# Nanobody mutations against a fibronectin type-III domain of human collagen VII

The starting design is a 119-residue nanobody modelled against a fibronectin type-III domain of the human collagen alpha-1(VII) chain. Every structure and every effect on binding described here comes from computation rather than experiment.

Target sequence: PVTDLQATELPGQRVRVSWSPVPGATQYRIIVRSTQGVERTLVLPGSQTAFDLDDVQAGLSYTVRVSARVGPREGSASVLTVRREPET

Starting design: QVKLQESGGGLVQPGESLTLSCAVSVRLSSNMDLGWYRQAPGKQREMVASIGYRGAIAYLDSVKGRFTVSRDNTKNTVKLQMNSLKPEDTAIYYCNARLLKTNGVTDYWGQGTQVTVSS

In silico complex, binder last:
């Protein structure tokens, strides 16, 4: 599975999700699901170990699942939850 | 250089709570994420929680709902409230400061504090 799954706050209500490279990975599959039920899937080349989650809305949570494909095999997903607290 | 000092670790029974605290030696700034990582014997380090200056919060899925990260910019501290502790939470917990730079990040680490949850 993917290891070292991390989140870094970026300007503009964005969050960068990153992880350690998986040896031999040809692709990474990313599934983002919000608490409103909207789901998006991204497929990245094996050379890319980060993506930016745009427009992270206050009050919503996003489950980010990342799995690596090594040749024809896809490993187990690693999962992170991202949210933004409302400003007070 | 940023120095980080953790406190609050210890030995507890399953279901109990601990609060970890971390003092940061510099004024907390808008390009600085704070967080907690852990490493159990034989496992790779993993991020447990992070909190950005403007309120972006991330949790490892297995601790969501049990752990709460918070920061106090006036006291230069970050805390991790750990509730409903389980034996699998046993690890050395490290405070982290991550400075966002134009070409990447710079990470600073504390020395770690042991949390042990008996089985």
């Amino acid at each position: 599975p993917v290891t070292d799954l991390q989140a870094t706050e970026l300007p503009g209500q964005r969050v960068r999700v990153s992880w350690s490279p998986v040896p031999g990975a040809t692709q990474y599959r990313i599934i983002v699901r919000s608490t409103q039920g909207v789901e998006r899937t991204l497929v990245l080349p094996g050379s890319q170990t980060a993506f930016d989650l745009d427009d992270v809305q206050a009050g919503l949570s996003y489950t980010v699942r990342v799995s690596a494909r090594v040749g024809p095999r896809e490993g187990s997903a690693s999962v992170l939850t991202v949210r933004r607290e409302p400003e007070t | 250089q940023v120095k980080l000092q953790e406190s609050g670790g210890g030995l507890v029974q399953p279901g109990e709570s601990l609060t970890l605290s971390c003092a940061v030696s510099v004024r907390l700034s808008s390009n600085m994420d704070l967080g907690w990582y852990r490493q159990a014997p034989g496992k790779q380090r993993e991020m447990v929680a992070s909190i950005g200056y403007r309120g972006a919060i991330a949790y490892l899925d297995s601790v969501k709902g049990r752990f709460t990260v918070s920061r106090d910019n006036t006291k230069n501290t970050v805390k991790l409230q750990m509730n409903s502790l389980k034996p699998e939470d046993t690890a050395i917990y490290y405070c982290n400061a991550r400075l966002l730079k134009t070409n990447g990040v710079t990470d600073y680490w504390g020395q770690g504090t042991q949390v042990t949850v008996s089985s």

Numbering is sequential along each chain and follows no antibody scheme. The binder lies along a target strand, with its I57, Y59 and D61 forming backbone-to-backbone hydrogen bonds to target R83, T81 and V79. Its CDR2 backbone, at positions 53, 54 and 56, hydrogen bonds to target E9, which also lies close to D33 of CDR1. In CDR3, R98 hydrogen bonds to target Q6 and T8, and L100 rests against target L10. Framework residues Y37, Q44, R45 and M47 add contacts around target T3, D4, Q6 and L80.

1. The first mutant changes D to N at position 33 and Y to H at position 59, and is predicted to strengthen binding. Binder N33 keeps the hydrogen bond to the backbone of target E9 without placing a negative charge beside that glutamate. Binder H59 keeps its backbone bond to target T81 and now packs against it. Elsewhere, binder Y53 settles against target E9 and L10, while the losses include the salt bridge from binder R45 to target D4. Relief of repulsion is a plausible reason for the gain, though neither mutation is tested alone. This mutant becomes the incumbent, the design to beat.

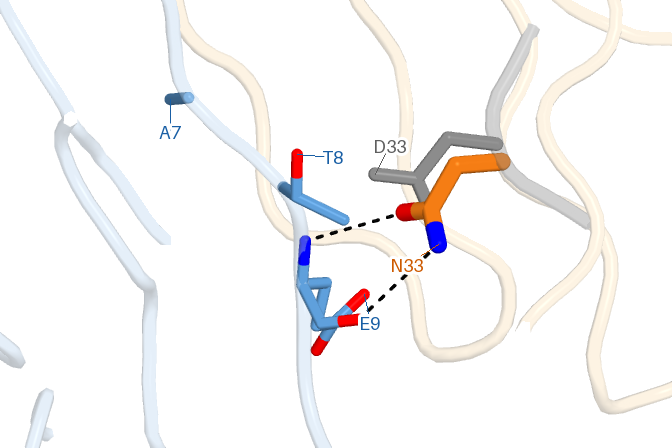
D to N at position 33 beside target A7, T8 and E9, with the old side chain gray, the new one orange and target residues blue. Here and below, any dashes link polar atoms that lie close in one sampled model; only those that persist from model to model count as bonds in the text.

2. Changing Y to N at position 53 and H to S at position 59 leaves predicted binding about the same. Both smaller residues keep their backbone hydrogen bonds but give up packing, on target E9 and L10 and on target T81 respectively. New contacts from binder N33 and K64 may compensate. The incumbent stays.

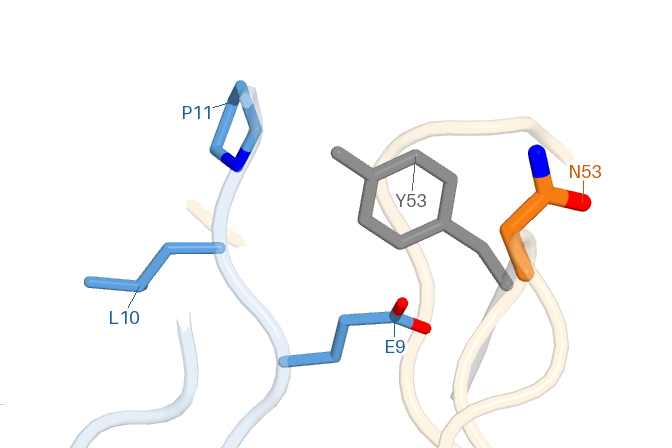
Y to N at position 53, with target E9, L10 and P11.

3. R to K at position 54 with G to P at position 55 is predicted to destabilize the complex severely. In the incumbent, both positions hydrogen bond through their backbone to target E9, and position 54 also to target R84. The mutant has no reliable pose. Proline lacks an amide hydrogen and restricts the backbone, so it may disrupt this loop.

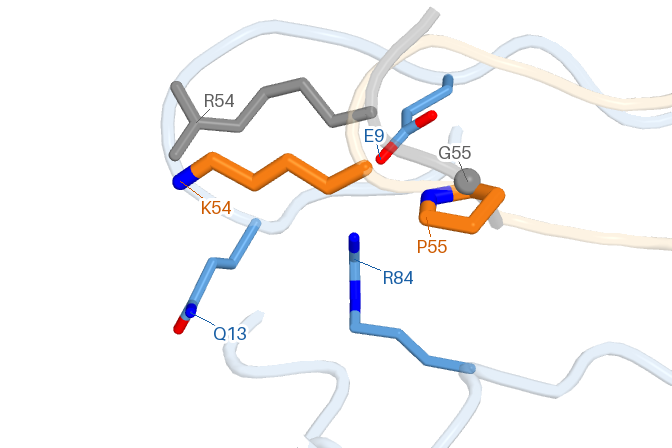
R to K at position 54 and G to P at position 55, overlaid on the earlier pose near target E9, Q13 and R84.

4. A mutant with I to P at position 57 and L to H at position 100 is predicted to weaken binding greatly. It cannot be placed with confidence. Binder I57 pairs with the backbone of target R83, an arrangement proline would probably spoil, and histidine may be a poorer partner than leucine for the nonpolar target L10.

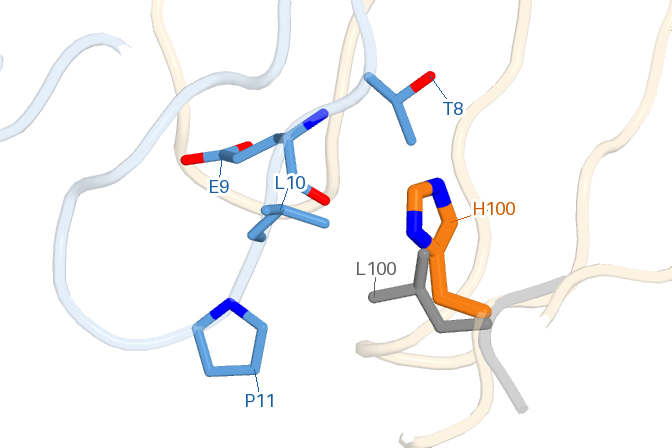
L to H at position 100, set on the earlier pose beside target T8, E9, L10 and P11.

5. Together, R to G at position 54 and A to I at position 56 are predicted to stabilize the complex. Where alanine packs only against target E9, binder I56 also reaches target Q13, V15, V56 and R84. Both mutated positions keep their backbone bonds to target E9, although position 54 loses its bond to target R84 and binder Y53 loses its bond and packing. The likely gain is a branched hydrocarbon filling a partly nonpolar pocket, but the glycine may contribute too. Both mutations pass into the new incumbent.

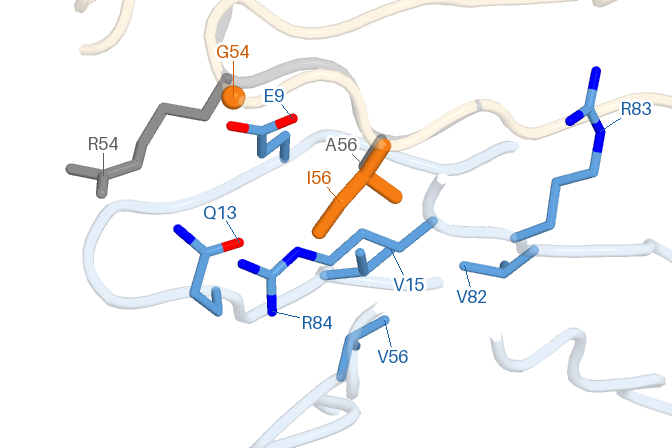
R to G at position 54 and A to I at position 56, among target E9, Q13, V15, V56 and R84.

6. G to L at position 52 and I to Q at position 56 bring a large predicted weakening of binding. No dependable pose emerges. Binder G52 only grazes target E9, and leucine may crowd the loop there, while glutamine would bring a polar amide to the two target valines that isoleucine covers.

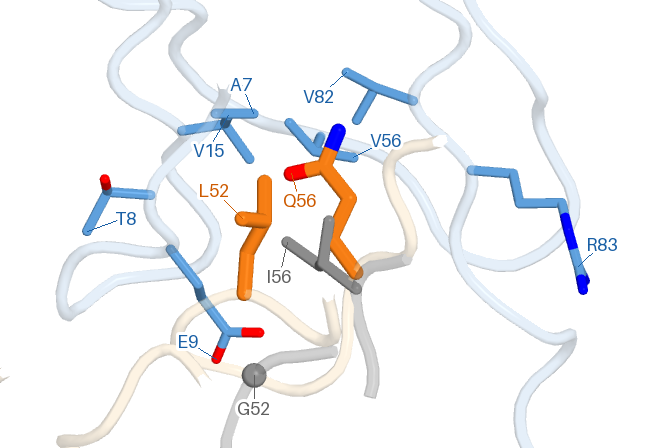
G to L at position 52 and I to Q at position 56, placed on the earlier pose with target E9, V15 and V56.

7. With I to K at position 56 and L to G at position 100, the complex is predicted to be strongly destabilized. The binder's placement is uncertain. In the incumbent's geometry, lysine would carry a charge toward target V15 and V56 and the like-charged R84, and glycine would leave no side chain against target L10.

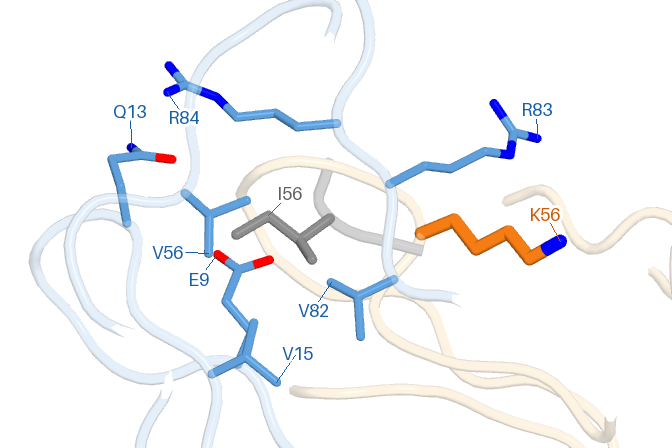
I to K at position 56, superimposed on the earlier pose among target V15, V56 and R84.

8. Mutating S to G at position 50 and R to Q at position 98 is predicted to weaken binding sharply. Binder S50 has only a glancing contact with target A7 to lose. Position 98 gives up hydrogen bonds to target Q6 and T8, with glutamine just brushing T8, and binder L100 and M47 lose their packing on target L10 and L80. Glutamine probably lacks the reach that lets arginine span this strand.

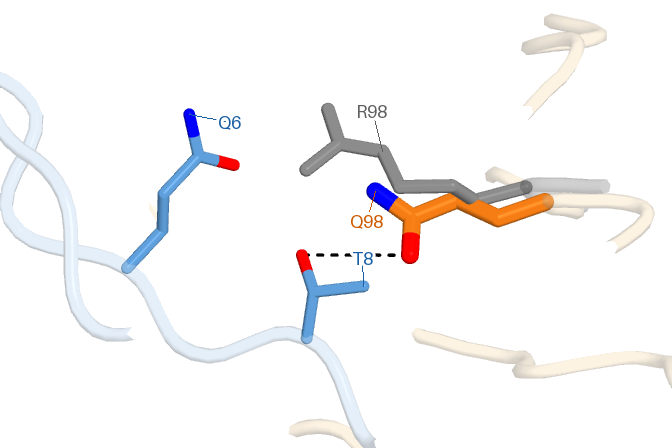
R to Q at position 98, facing target Q6 and T8.

9. The next mutant, I to G at position 56 with H to Y at position 59, is predicted to destabilize the complex greatly. It yields no trustworthy pose. Glycine would vacate the pocket at target V15 and V56, a likelier cause than restoring the tyrosine that pairs with target T81 in the starting design.

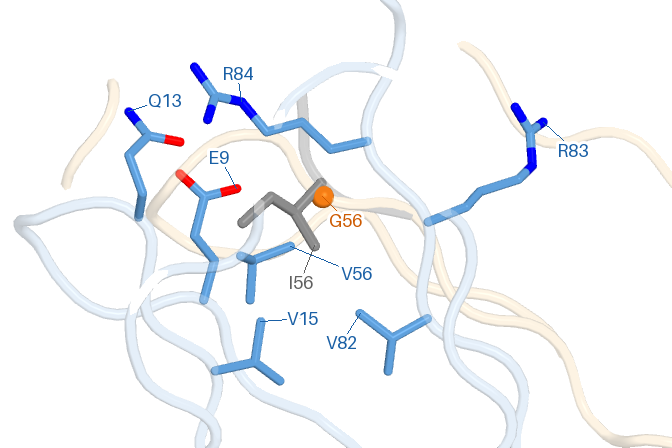
I to G at position 56, drawn on the earlier pose with target Q13, V15, V56 and R84.

10. I to M at position 57 with H to Y at position 59 is predicted to strengthen binding. Both backbone pairings, to target R83 and T81, survive. The longer, flexible methionine packs against target E85 as well as R83. Position 59 stops packing on target T81 as binder K64 takes up that contact, binder S50 gains a hydrogen bond to the backbone of target A7, and binder M47 leaves target L80. The gain cannot be assigned to one mutation, but tolerance of Y59 here points to the glycine as the problem in mutant 9. This mutant is now the incumbent.

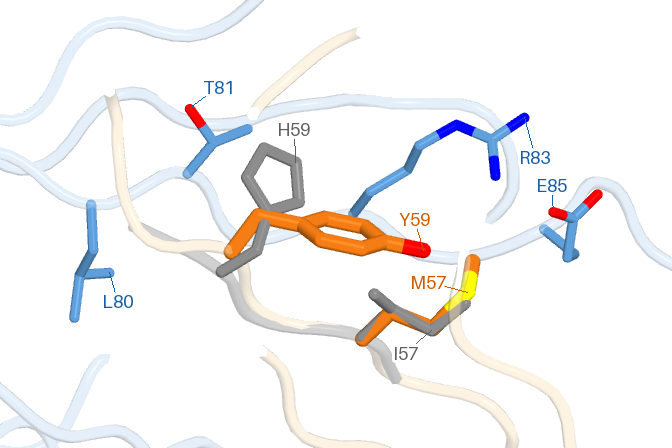
I to M at position 57 and H to Y at position 59, along target L80, T81, R83 and E85.

11. Changing G to L at position 52 and Y to N at position 53 is predicted to weaken binding substantially. Leucine packs against target E9, while asparagine makes no lasting contact. Hydrogen bonds appear elsewhere, but binder I56 loses its bond to target E9, S50 its bond to target A7, and M57 its packing on target R83. A side chain at position 52 seems to shift the loop out of its preferred fit.

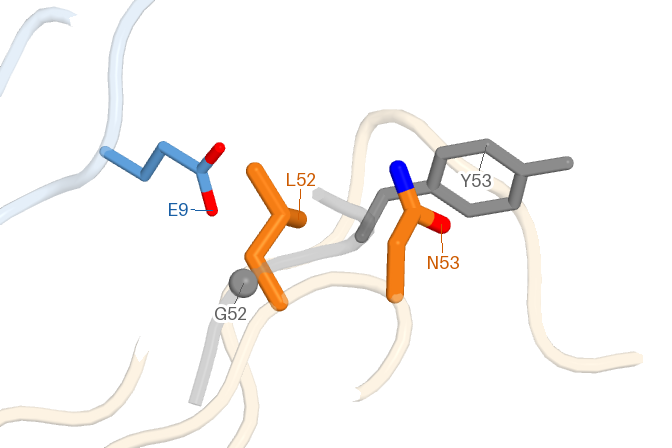
G to L at position 52 and Y to N at position 53, next to target E9.

12. For G to Y at position 55 with M to D at position 57, the prediction is a heavily destabilized complex. The pose is unresolved. Binder G55 lightly touches target E9 and R83 through E85, where a ring may not fit. Aspartate would replace methionine's packing with a negative charge near target E85.

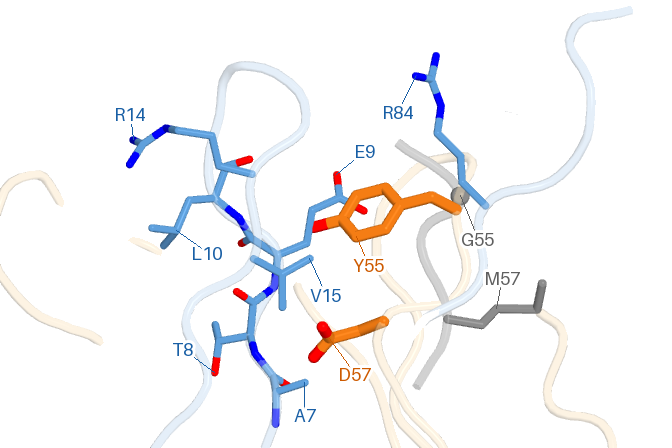
G to Y at position 55 and M to D at position 57, overlaid on the earlier pose with target E9, R14, V15 and R84.

13. G to N at position 52 and Y to H at position 53 are predicted to weaken binding drastically. Both original residues merely skim target E9 and the mutant has no reliable pose, so contacts do not explain the result. As in mutants 6 and 11, position 52 may need glycine's small size or backbone freedom.

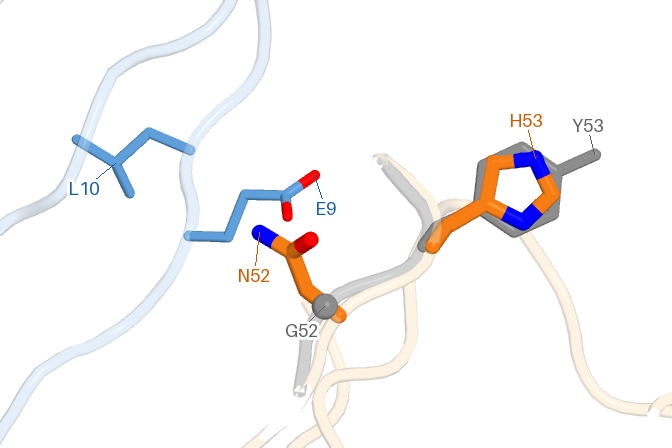
G to N at position 52 and Y to H at position 53, set on the earlier pose near target E9 and L10.

14. Combining S to G at position 50 with Y to L at position 53 makes little difference to predicted binding. The hydrogen bond to target A7 disappears, and leucine touches target E9 as lightly as tyrosine does. Binder S50 therefore looks dispensable, which implicates the loss of R98 in mutant 8. The incumbent is retained.

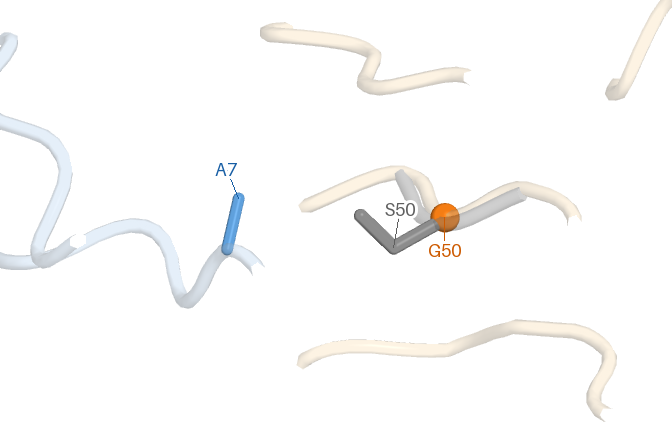
S to G at position 50, opposite target A7.

15. A mutant carrying G to D at position 54 and R to Q at position 98 is predicted to destabilize the complex severely. No confident placement is found. Aspartate would add a negative charge where the loop holds target E9, and glutamine probably again forfeits the bonds to target Q6 and T8.

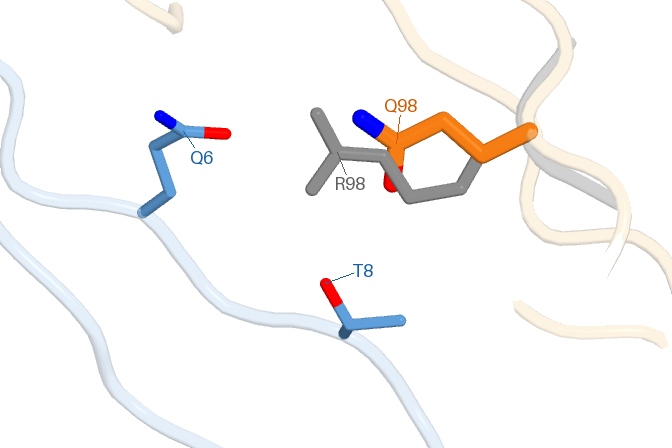
R to Q at position 98, placed on the earlier pose beside target Q6 and T8.

16. G to D at position 55 with R to S at position 98 is predicted to weaken binding greatly. Its geometry is also uncertain. Serine is probably too short to replace arginine at target Q6 and T8, and aspartate may be repelled by target E9 and E85.

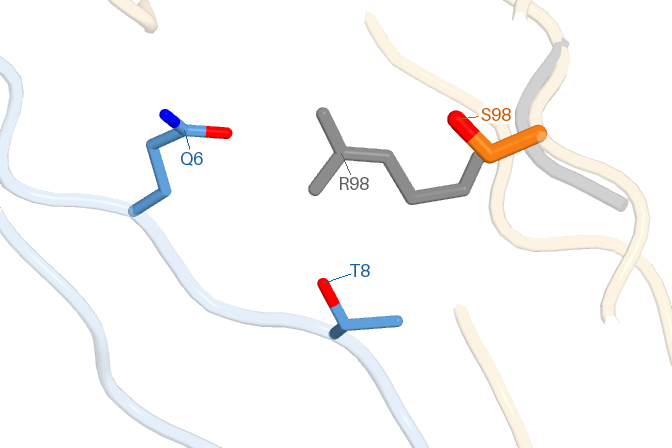
R to S at position 98, drawn on the earlier pose with target Q6 and T8.

17. After Y to F at position 53 and L to V at position 100, predicted stability is essentially unchanged. Phenylalanine stays at the margin of target E9, the shorter valine only grazes target T8, E9 and L10, and binder S50 loses its bond to target A7. Neither the tyrosine hydroxyl nor close packing on target L10 appears essential. Neither mutation is carried forward.

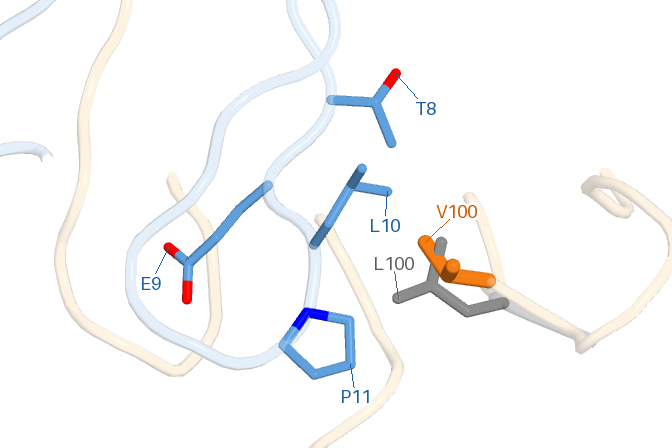
L to V at position 100, near target T8, E9, L10 and P11.

18. N to R at position 33 and I to T at position 56 are predicted to destabilize the complex strongly. The mutant has no well-defined pose. Arginine complements the charge of target E9 but may be too large for the place asparagine occupies against target T8 and E9. Threonine would offer target V15 and V56 less nonpolar surface.

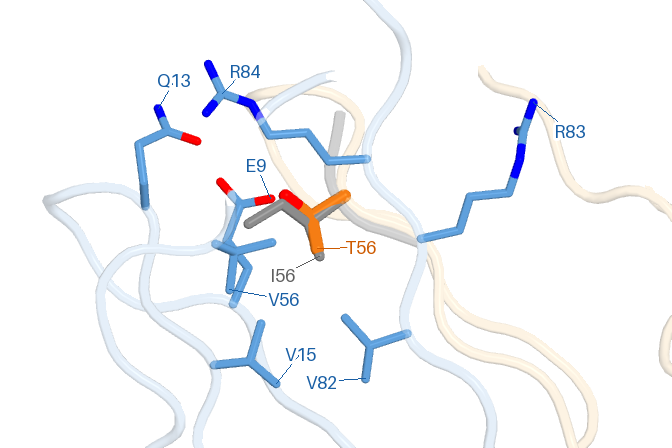
I to T at position 56, superimposed on the earlier pose among target E9, V15, V56 and R84.

19. Changing G to Q at position 54 and I to T at position 56 is predicted to weaken binding by a wide margin. Both residues keep their backbone bonds to target E9 and pack against it, and threonine adds another hydrogen bond there. However, position 56 no longer packs against target Q13, V15, V56 or R84. Extra polar contacts apparently cannot make up for that loss, although the glutamine may carry a cost of its own.

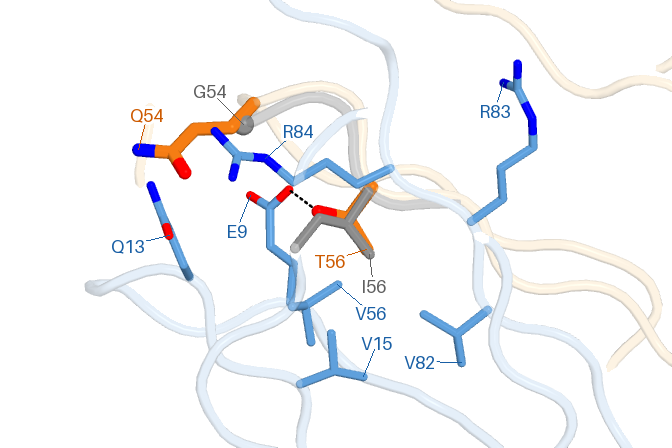
G to Q at position 54 and I to T at position 56, with target E9, Q13, V15, V56 and R84.

The best design overall is mutant 10, which has a confidently modelled interface and is predicted to bind far more strongly than the starting design. It carries D to N at position 33, R to G at position 54, A to I at position 56 and I to M at position 57, with position 59 back at tyrosine.

Final design: QVKLQESGGGLVQPGESLTLSCAVSVRLSSNMNLGWYRQAPGKQREMVASIGYGGIMAYLDSVKGRFTVSRDNTKNTVKLQMNSLKPEDTAIYYCNARLLKTNGVTDYWGQGTQVTVSS

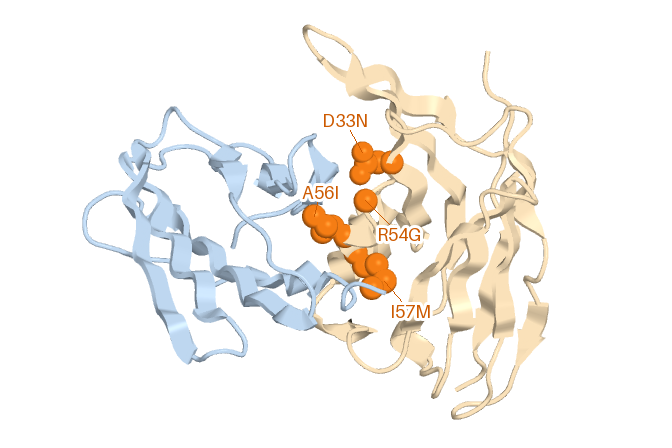
The whole final complex, with the target pale blue, the binder pale orange and the side chains that differ from the start as orange spheres.

The predictions favor a binder that pairs its backbone at positions 57, 59 and 61 with target R83, T81 and V79, and holds target E9 with its CDR2 backbone. They favor a nonpolar isoleucine at position 56 against target V15 and V56, a long hydrogen bond donor, arginine, at 98 across target Q6 and T8, a neutral asparagine at 33, and methionine at 57 along target R83 and E85. Glycine suits binder positions 52, 54 and 55, whereas 50, 53, 59 and 100 tolerate some variation. Because the mutations come in pairs, these single-position preferences remain inferences. The predictions disfavor a polar, charged or missing side chain at 56, a shorter one at 98, added bulk at 52 or 55, proline at 55 or 57, and acidic residues near target E9 and E85.